Researcher: This site on a winged helix DNA-binding protein from Hyphomicrobiales mixes greasy helical side chains with lysine and arginine, so a partner has to cover hydrocarbon while accommodating positive charge. We start from a 72-residue minibinder.

Target: MKASRAILRADDEAEPADAAAASHASPVTARAGMDRSARIRAMLREHTMRSRLFRGSGLVDPGWNMLLDLMLAHLEGRQLYLSSLCVAAGQPITNGKRRVAQLIADGLVQRETDRADRRRVLVSLTQSGLERLSTYLDQIDRDDTGRRQA

Starting binder: SSEYRKRRNDLLDDVFGDDFPPDITDSEMVAYVLKKYGLDNPTEEQVKKLLKYASDGKIIKFIELLLEIKNQ

Here is the predicted structure of the unmutated complex.
Amino acid sequence: MKASRAILRADDEAEPADAAAASHASPVTARAGMDRSARIRAMLREHTMRSRLFRGSGLVDPGWNMLLDLMLAHLEGRQLYLSSLCVAAGQPITNGKRRVAQLIADGLVQRETDRADRRRVLVSLTQSGLERLSTYLDQIDRDDTGRRQA
Amino acid sequence: SSEYRKRRNDLLDDVFGDDFPPDITDSEMVAYVLKKYGLDNPTEEQVKKLLKYASDGKIIKFIELLLEIKNQ
């Protein structure tokens, strides 16, 4: 999918349309993107708390946090290396790589060699992963709005 | 230092760039990494630490220990 390639772009190489959109972006669109990033950061903090409080009880899924980290990178226009994702997950080295391989096999995550440094492996959400996570986050946002209006 | 952090991060990325078999054990992975980087003189204690860091997810400490072995 062509949108995934654009998402991996460095900040300095943003497309001219993206730069023009930033100069004309509505506050609502910019705010919505920041609100989603803030939600994901809160979910990651909640995961850290669960890991600390319930260590060893099987209530912690590193795969979910990997997807959240990848979505956050996507929203912020950042590239994410496989090594960085595994470091953040705090999993045994073989376990972290194995979990990413499972997410790739499930069609949620993709990997590619970094053209700037072929020793590095980039990881990102696939179109399917992006759509599924966006649907989930949209539903949470609707539920929160419904509660406040009720 | 800046130079040390670059060497550490380069090694981190290089180790993670390899396609290990999905069923590789920690012991097999450590042996593979030691051989790949020509680290043929780790002490028994260093090998035990590598295994513990690998299993505990202490990835940065794992890489820093590889660099220590390389420089000894």

Modeller: Every structure and binding effect here, however believable, is computed and has not been measured.

Researcher: What does the binder replacement M29L, in helix 2, do?

Modeller: Predicted binding is much weaker. M29 lies against the target's I93 and T94, and the mutant has no reliable pose. Branched leucine may fit poorly where a flexible methionine reaches.

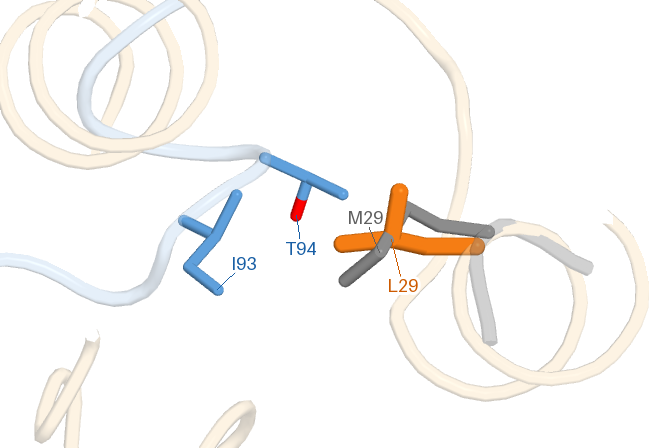
M29L beside target I93 and T94, with the old side chain gray, the new one orange and target residues blue. Here and below, any dashes link polar atoms that lie close in one sampled model; the text counts only contacts that most of the models share.

Researcher: And D13P, in helix 1?

Modeller: It greatly weakens predicted binding. D13 hydrogen-bonds to target S83 and forms a salt bridge with target R120. The mutant cannot be placed with confidence, but proline can make neither side-chain interaction and tends to disrupt helices.

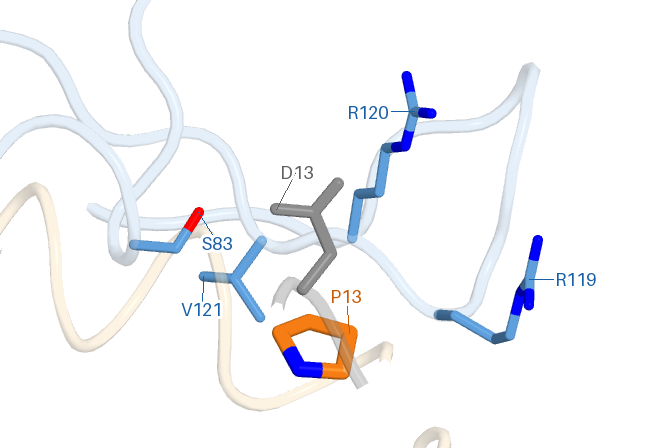
D13P near target S83 and R120.

Researcher: What about L12Y, D13N and D23S together?

Modeller: Binding is predicted to be far weaker, with an uncertain pose. L12 rests on target S83 and V87, where tyrosine may be too bulky. D13 also loses its charge, while loop residue D23 only grazes target R98. No single replacement can be blamed.

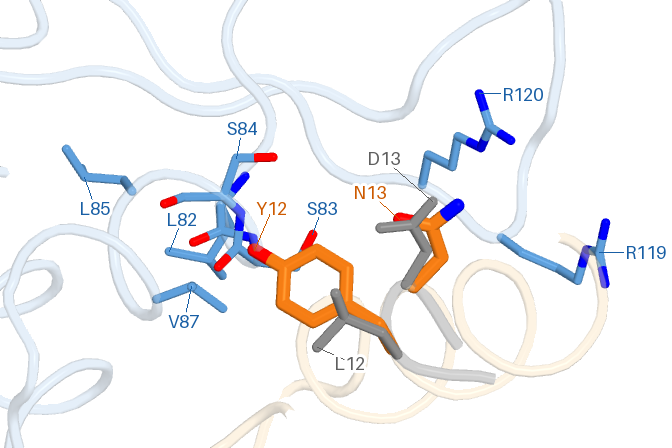
L12Y and D13N near target S83, V87 and R120.

Researcher: How does A54M, in helix 3, fare?

Modeller: Predicted binding falls sharply. A54 makes a backbone-to-backbone hydrogen bond with target I93. A longer side chain could crowd that close approach, though no dependable pose shows it.

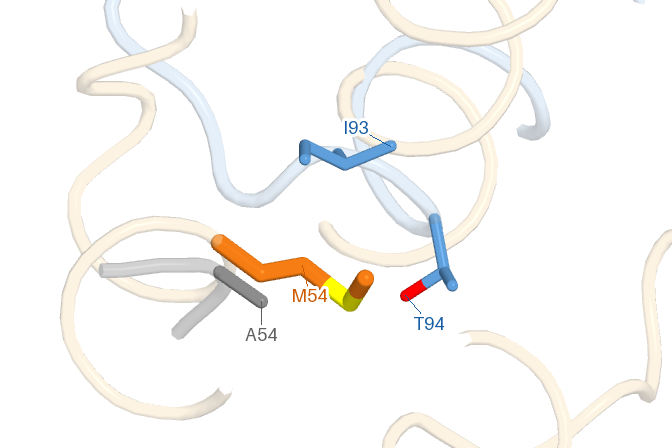
A54M beside target I93 and T94.

Researcher: Suppose we combine D13Q, A54V and F62N.

Modeller: That mutant is much weaker in predicted binding and has no settled pose. It neutralizes D13, enlarges A54 and puts a small amide in place of the helix 4 ring that covers target I93. Any of these could contribute.

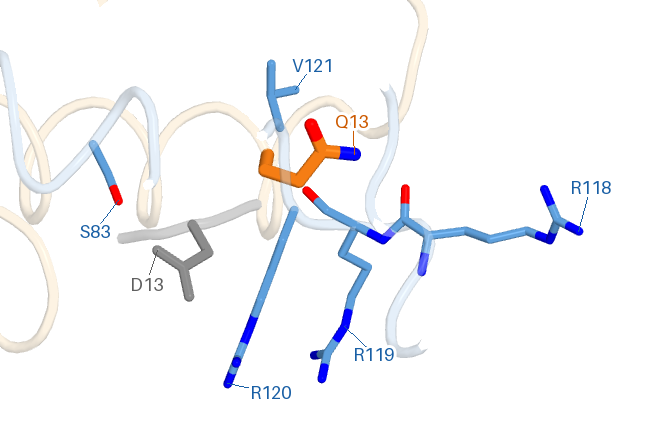
D13Q near target S83 and R120.

Researcher: And L12T, F20E and D26T?

Modeller: Predicted binding is far weaker, and the placement is unreliable. L12 gives up hydrocarbon beside target V87, loop residue F20 loses the ring that leans on target K97, and D26 loses its carboxylate where it hydrogen-bonds to target T94. Their effects cannot be separated.

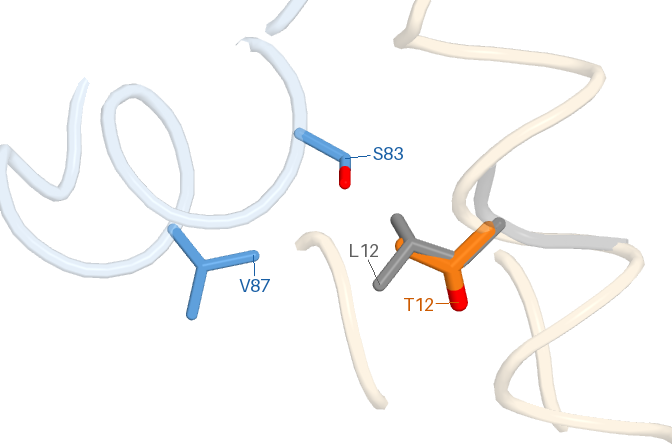
L12T beside target S83 and V87.

Researcher: What happens with D13N, F20M and S55A?

Modeller: The prediction is weaker binding, again without a trustworthy pose. The charge facing target R120 and the ring on target K97 both go, as does a helix 3 serine that just brushes target P92. The cause remains open.

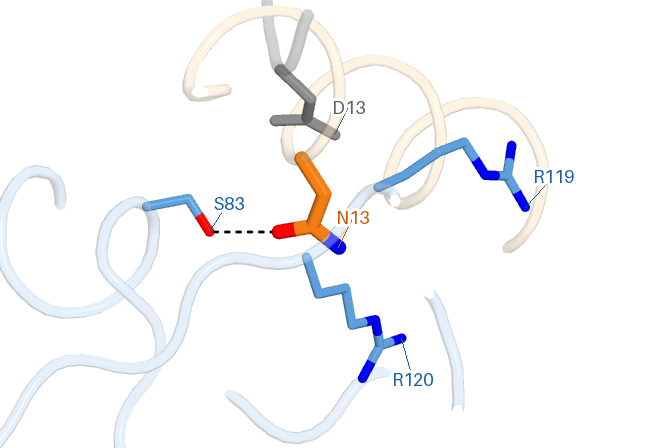
D13N near target S83, R119 and R120.

Researcher: What about F62I alone?

Modeller: It makes predicted binding much weaker. F62 sits against target I93, and isoleucine, though hydrophobic, is smaller and differently shaped. With the new pose in doubt, I can only infer that the broad ring fits better.

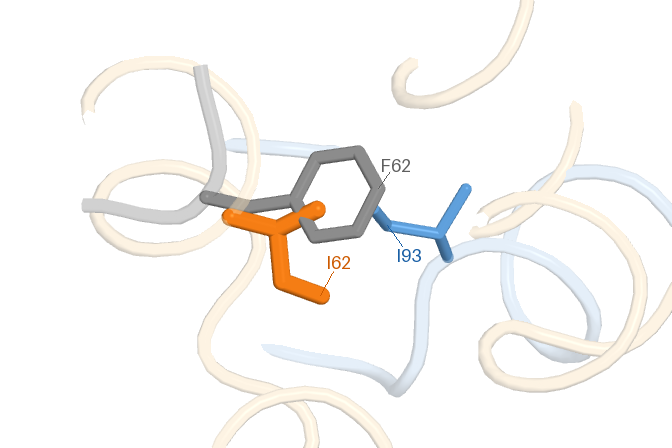
F62I beside target I93.

Researcher: How about K52Y, S55T and I59T?

Modeller: Predicted binding is much stronger, and this mutant replaces the start as the best design so far. In helix 3, position 52 has no lasting target contact either way, and T55 skims target P92 as serine did. In helix 4, the smaller T59 keeps target V87 and I93 but leaves C86.

Elsewhere, the binder loses D14's packing on target R119, D19's salt bridge to target R111 and A54's backbone bond. These contacts do not explain the gain, and no one replacement can take the credit.

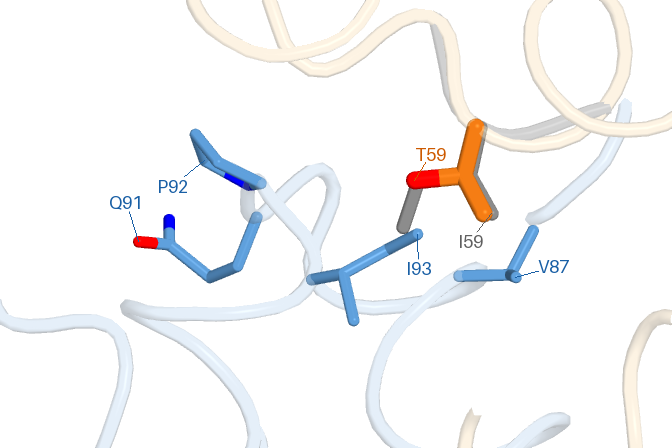
I59T near target V87, P92 and I93.

Researcher: On that design, what do R5E, D14E and G17A do in helix 1?

Modeller: They strengthen predicted binding, and all are carried forward. D14 hardly reaches target R119, whereas the longer E14 lies against it and forms a salt bridge. A17 makes only glancing contacts, as glycine did, but alanine generally steadies a helix. The binder's position 5 stays free of stable target contacts. The salt bridge is a plausible contributor, though it is not isolated here.

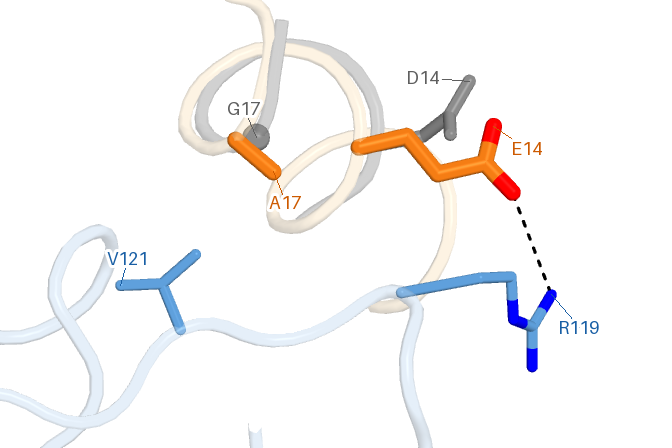
D14E and G17A near target R119 and V121.

Researcher: And D18M, in the following loop?

Modeller: Stronger binding is predicted, making this the best design so far. Both residues hydrogen-bond to target K97 through the backbone, which needs no particular side chain. The binder's N9 now also rests on the target's R5, but why methionine helps is unclear.

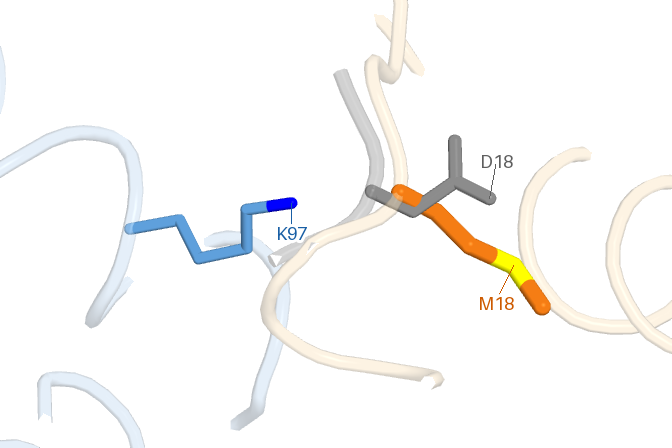
D18M beside target K97.

Researcher: What does D13Q do by itself?

Modeller: Predicted binding is essentially unchanged, so D13 stays. Glutamine gives up salt bridges to target R5 and R120, but keeps the hydrogen bond to target S83 and the packing on R120, and adds packing on target Y81. Binder N9 and D10 lose contacts with those same arginines. Here the charge seems dispensable, perhaps because the hydrogen bond and packing remain.

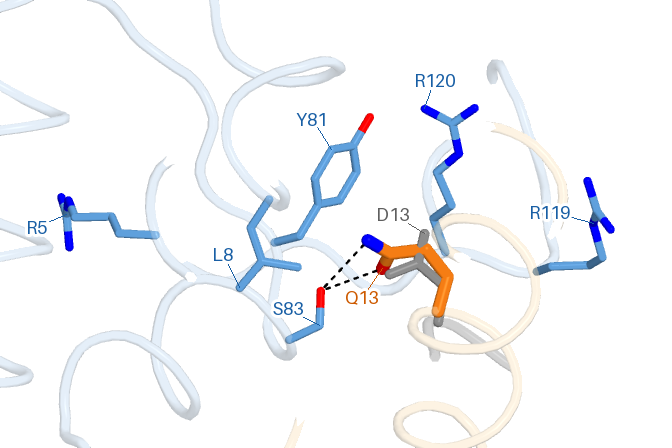
D13Q among target R5, Y81, S83 and R120.

Researcher: What about F16Q, K58R and F62L?

Modeller: Predicted binding becomes far weaker, with no convincing pose. F16, in helix 1, nestles among target L82, S83, C86, I93 and K97, a largely nonpolar setting that probably suits glutamine badly. However, the ring at 62 goes too, and loop residue K58 changes beside target D11, so the blame is unassigned.

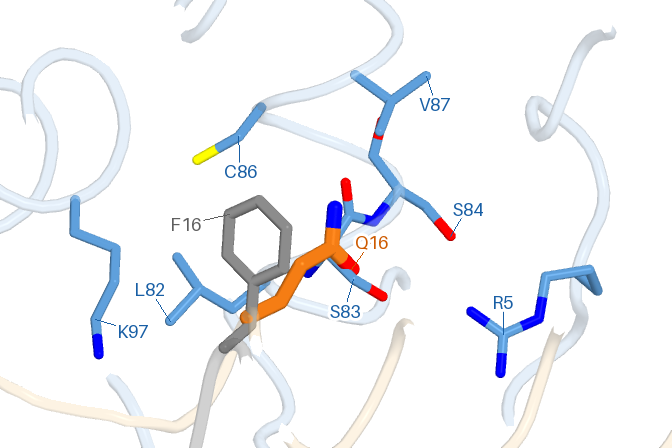
F16Q near target L82, S83, C86 and K97.

Researcher: And F20L?

Modeller: Binding is predicted to be about the same, and F20 is retained. Leucine only brushes target K97, where the ring lay against it. Binder N9 and D13 shift from target R5 to target R9, and binder D10 loses its bridge to target R120. Close packing at 20 appears not to be essential.

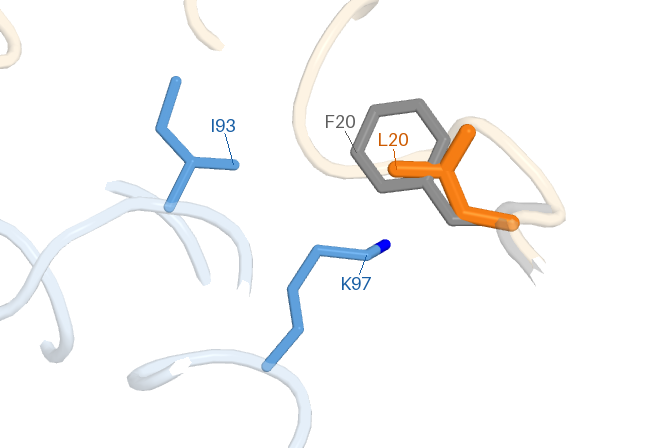
F20L near target I93 and K97.

Researcher: How do F16M, A17D and K61L compare?

Modeller: They give weaker predicted binding. M16 keeps most of the ring's neighbours but loses target L82. D17 gains a salt bridge with target R111 and packs on target V121, while position 61 has no regular target contact. Binder L12 gains target V87, but helix 1 loses its contacts with target R5 and D10's bridge to target R120. Poorer filling at 16 is one possible cause.

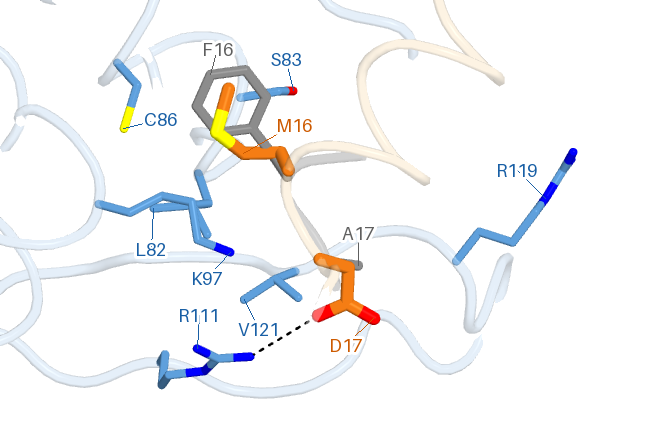
F16M and A17D near target L82, K97, R111 and V121.

Researcher: What about F16R alone?

Modeller: Predicted binding is much weaker, and the pose is unresolved. Arginine would bring positive charge into the ring's greasy surroundings, next to target K97, which is probably costly.

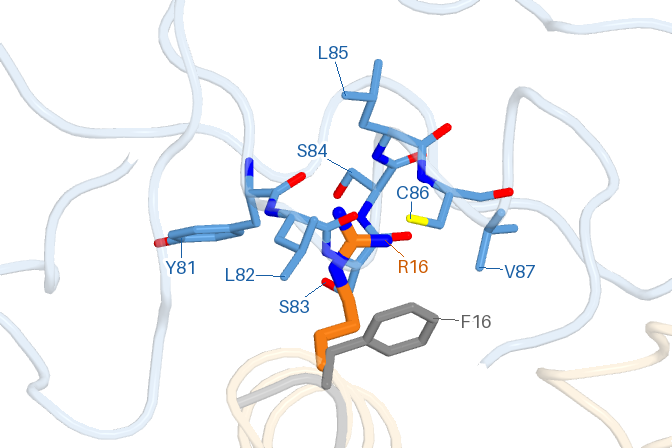
F16R near target L82, S83 and C86.

Researcher: And E14K?

Modeller: It weakens predicted binding. Lysine still lies along target R119, but like charges replace the salt bridge. Helix 1 also loses its target R5 contacts and D10's bridge to target R120, while L12 gains target V87. This supports a preference for an acid at 14.

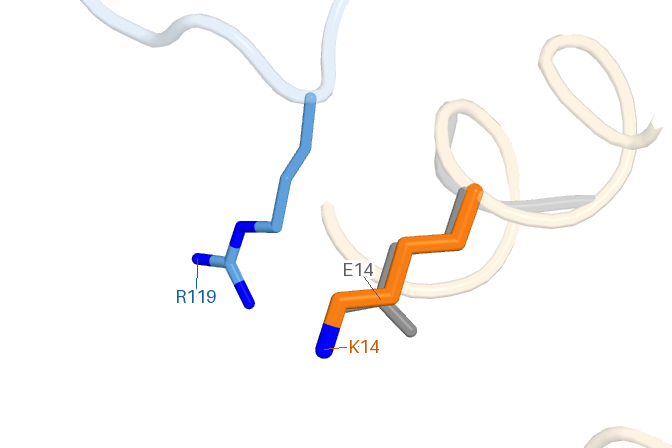
E14K beside target R119.

Researcher: What does V15F do, in the same helix?

Modeller: Predicted binding drops steeply. Valine is only just in touch with target I93 and K97, whereas phenylalanine packs on I93. The binder regains A54's backbone bond and L12's contact with target V87, but loses the target R5 contacts and D10's bridge to target R120. The contacts do not clearly explain so large a drop, though the ring may unsettle the binder's own packing.

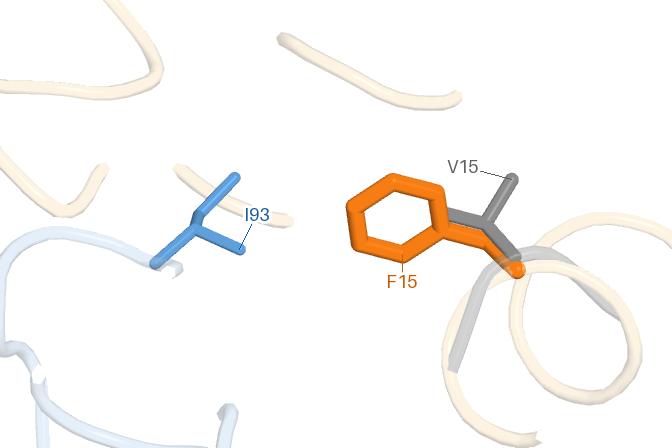
V15F beside target I93.

Researcher: And F16N, K58E and K61H?

Modeller: Much weaker binding is predicted, without a credible pose. Asparagine is small and polar for the space F16 fills, and E58 would put an acid near target D11. Position 61 has no consistent target contact to lose. The first two replacements are both suspects.

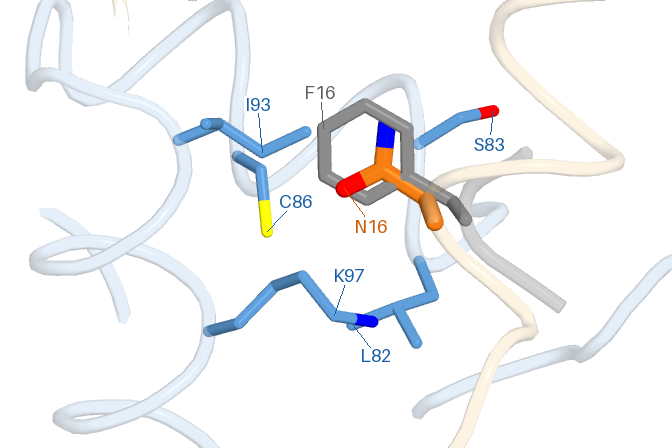
F16N near target L82, C86, I93 and K97.

Researcher: Which design is best overall?

Modeller: The one carrying R5E, D14E, G17A, D18M, K52Y, S55T and I59T. Its predicted binding is much stronger than the start's, and its interface is modelled with confidence.

Final binder: SSEYEKRRNDLLDEVFAMDFPPDITDSEMVAYVLKKYGLDNPTEEQVKKLLYYATDGKTIKFIELLLEIKNQ

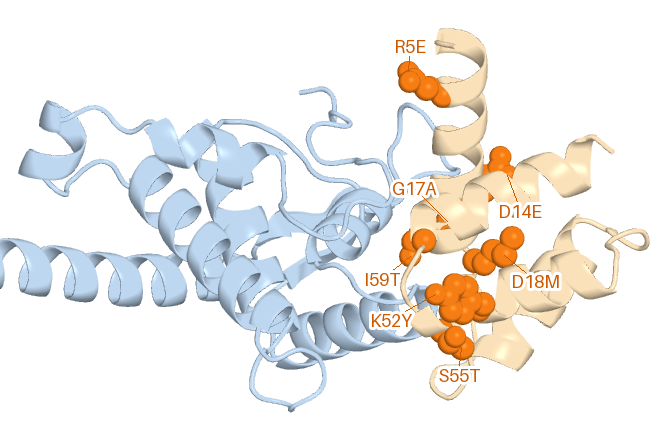
The final complex, with the target pale blue, the binder pale orange and side chains that differ from the start as orange spheres.

Researcher: So what does this target want from a binder?

Modeller: The predictions favor closely fitted hydrophobic side chains around target I93: phenylalanine at binder positions 16 and 62 and methionine at 29, with threonine accommodated at 59. Along helix 1, they favor glutamate at 14 facing target R119, and aspartate or glutamine at 13 to hydrogen-bond with target S83. The binder's loop holds target K97 and R98 through backbone hydrogen bonds, with methionine preferred to aspartate at 18 and leucine tolerated at 20.

They argue against polar or charged residues at 16, positive charge at 14, proline at 13 and extra bulk at 15 or 54. Even hydrophobic swaps at 29 and 62 are costly in the predictions, so shape appears to matter as well as greasiness.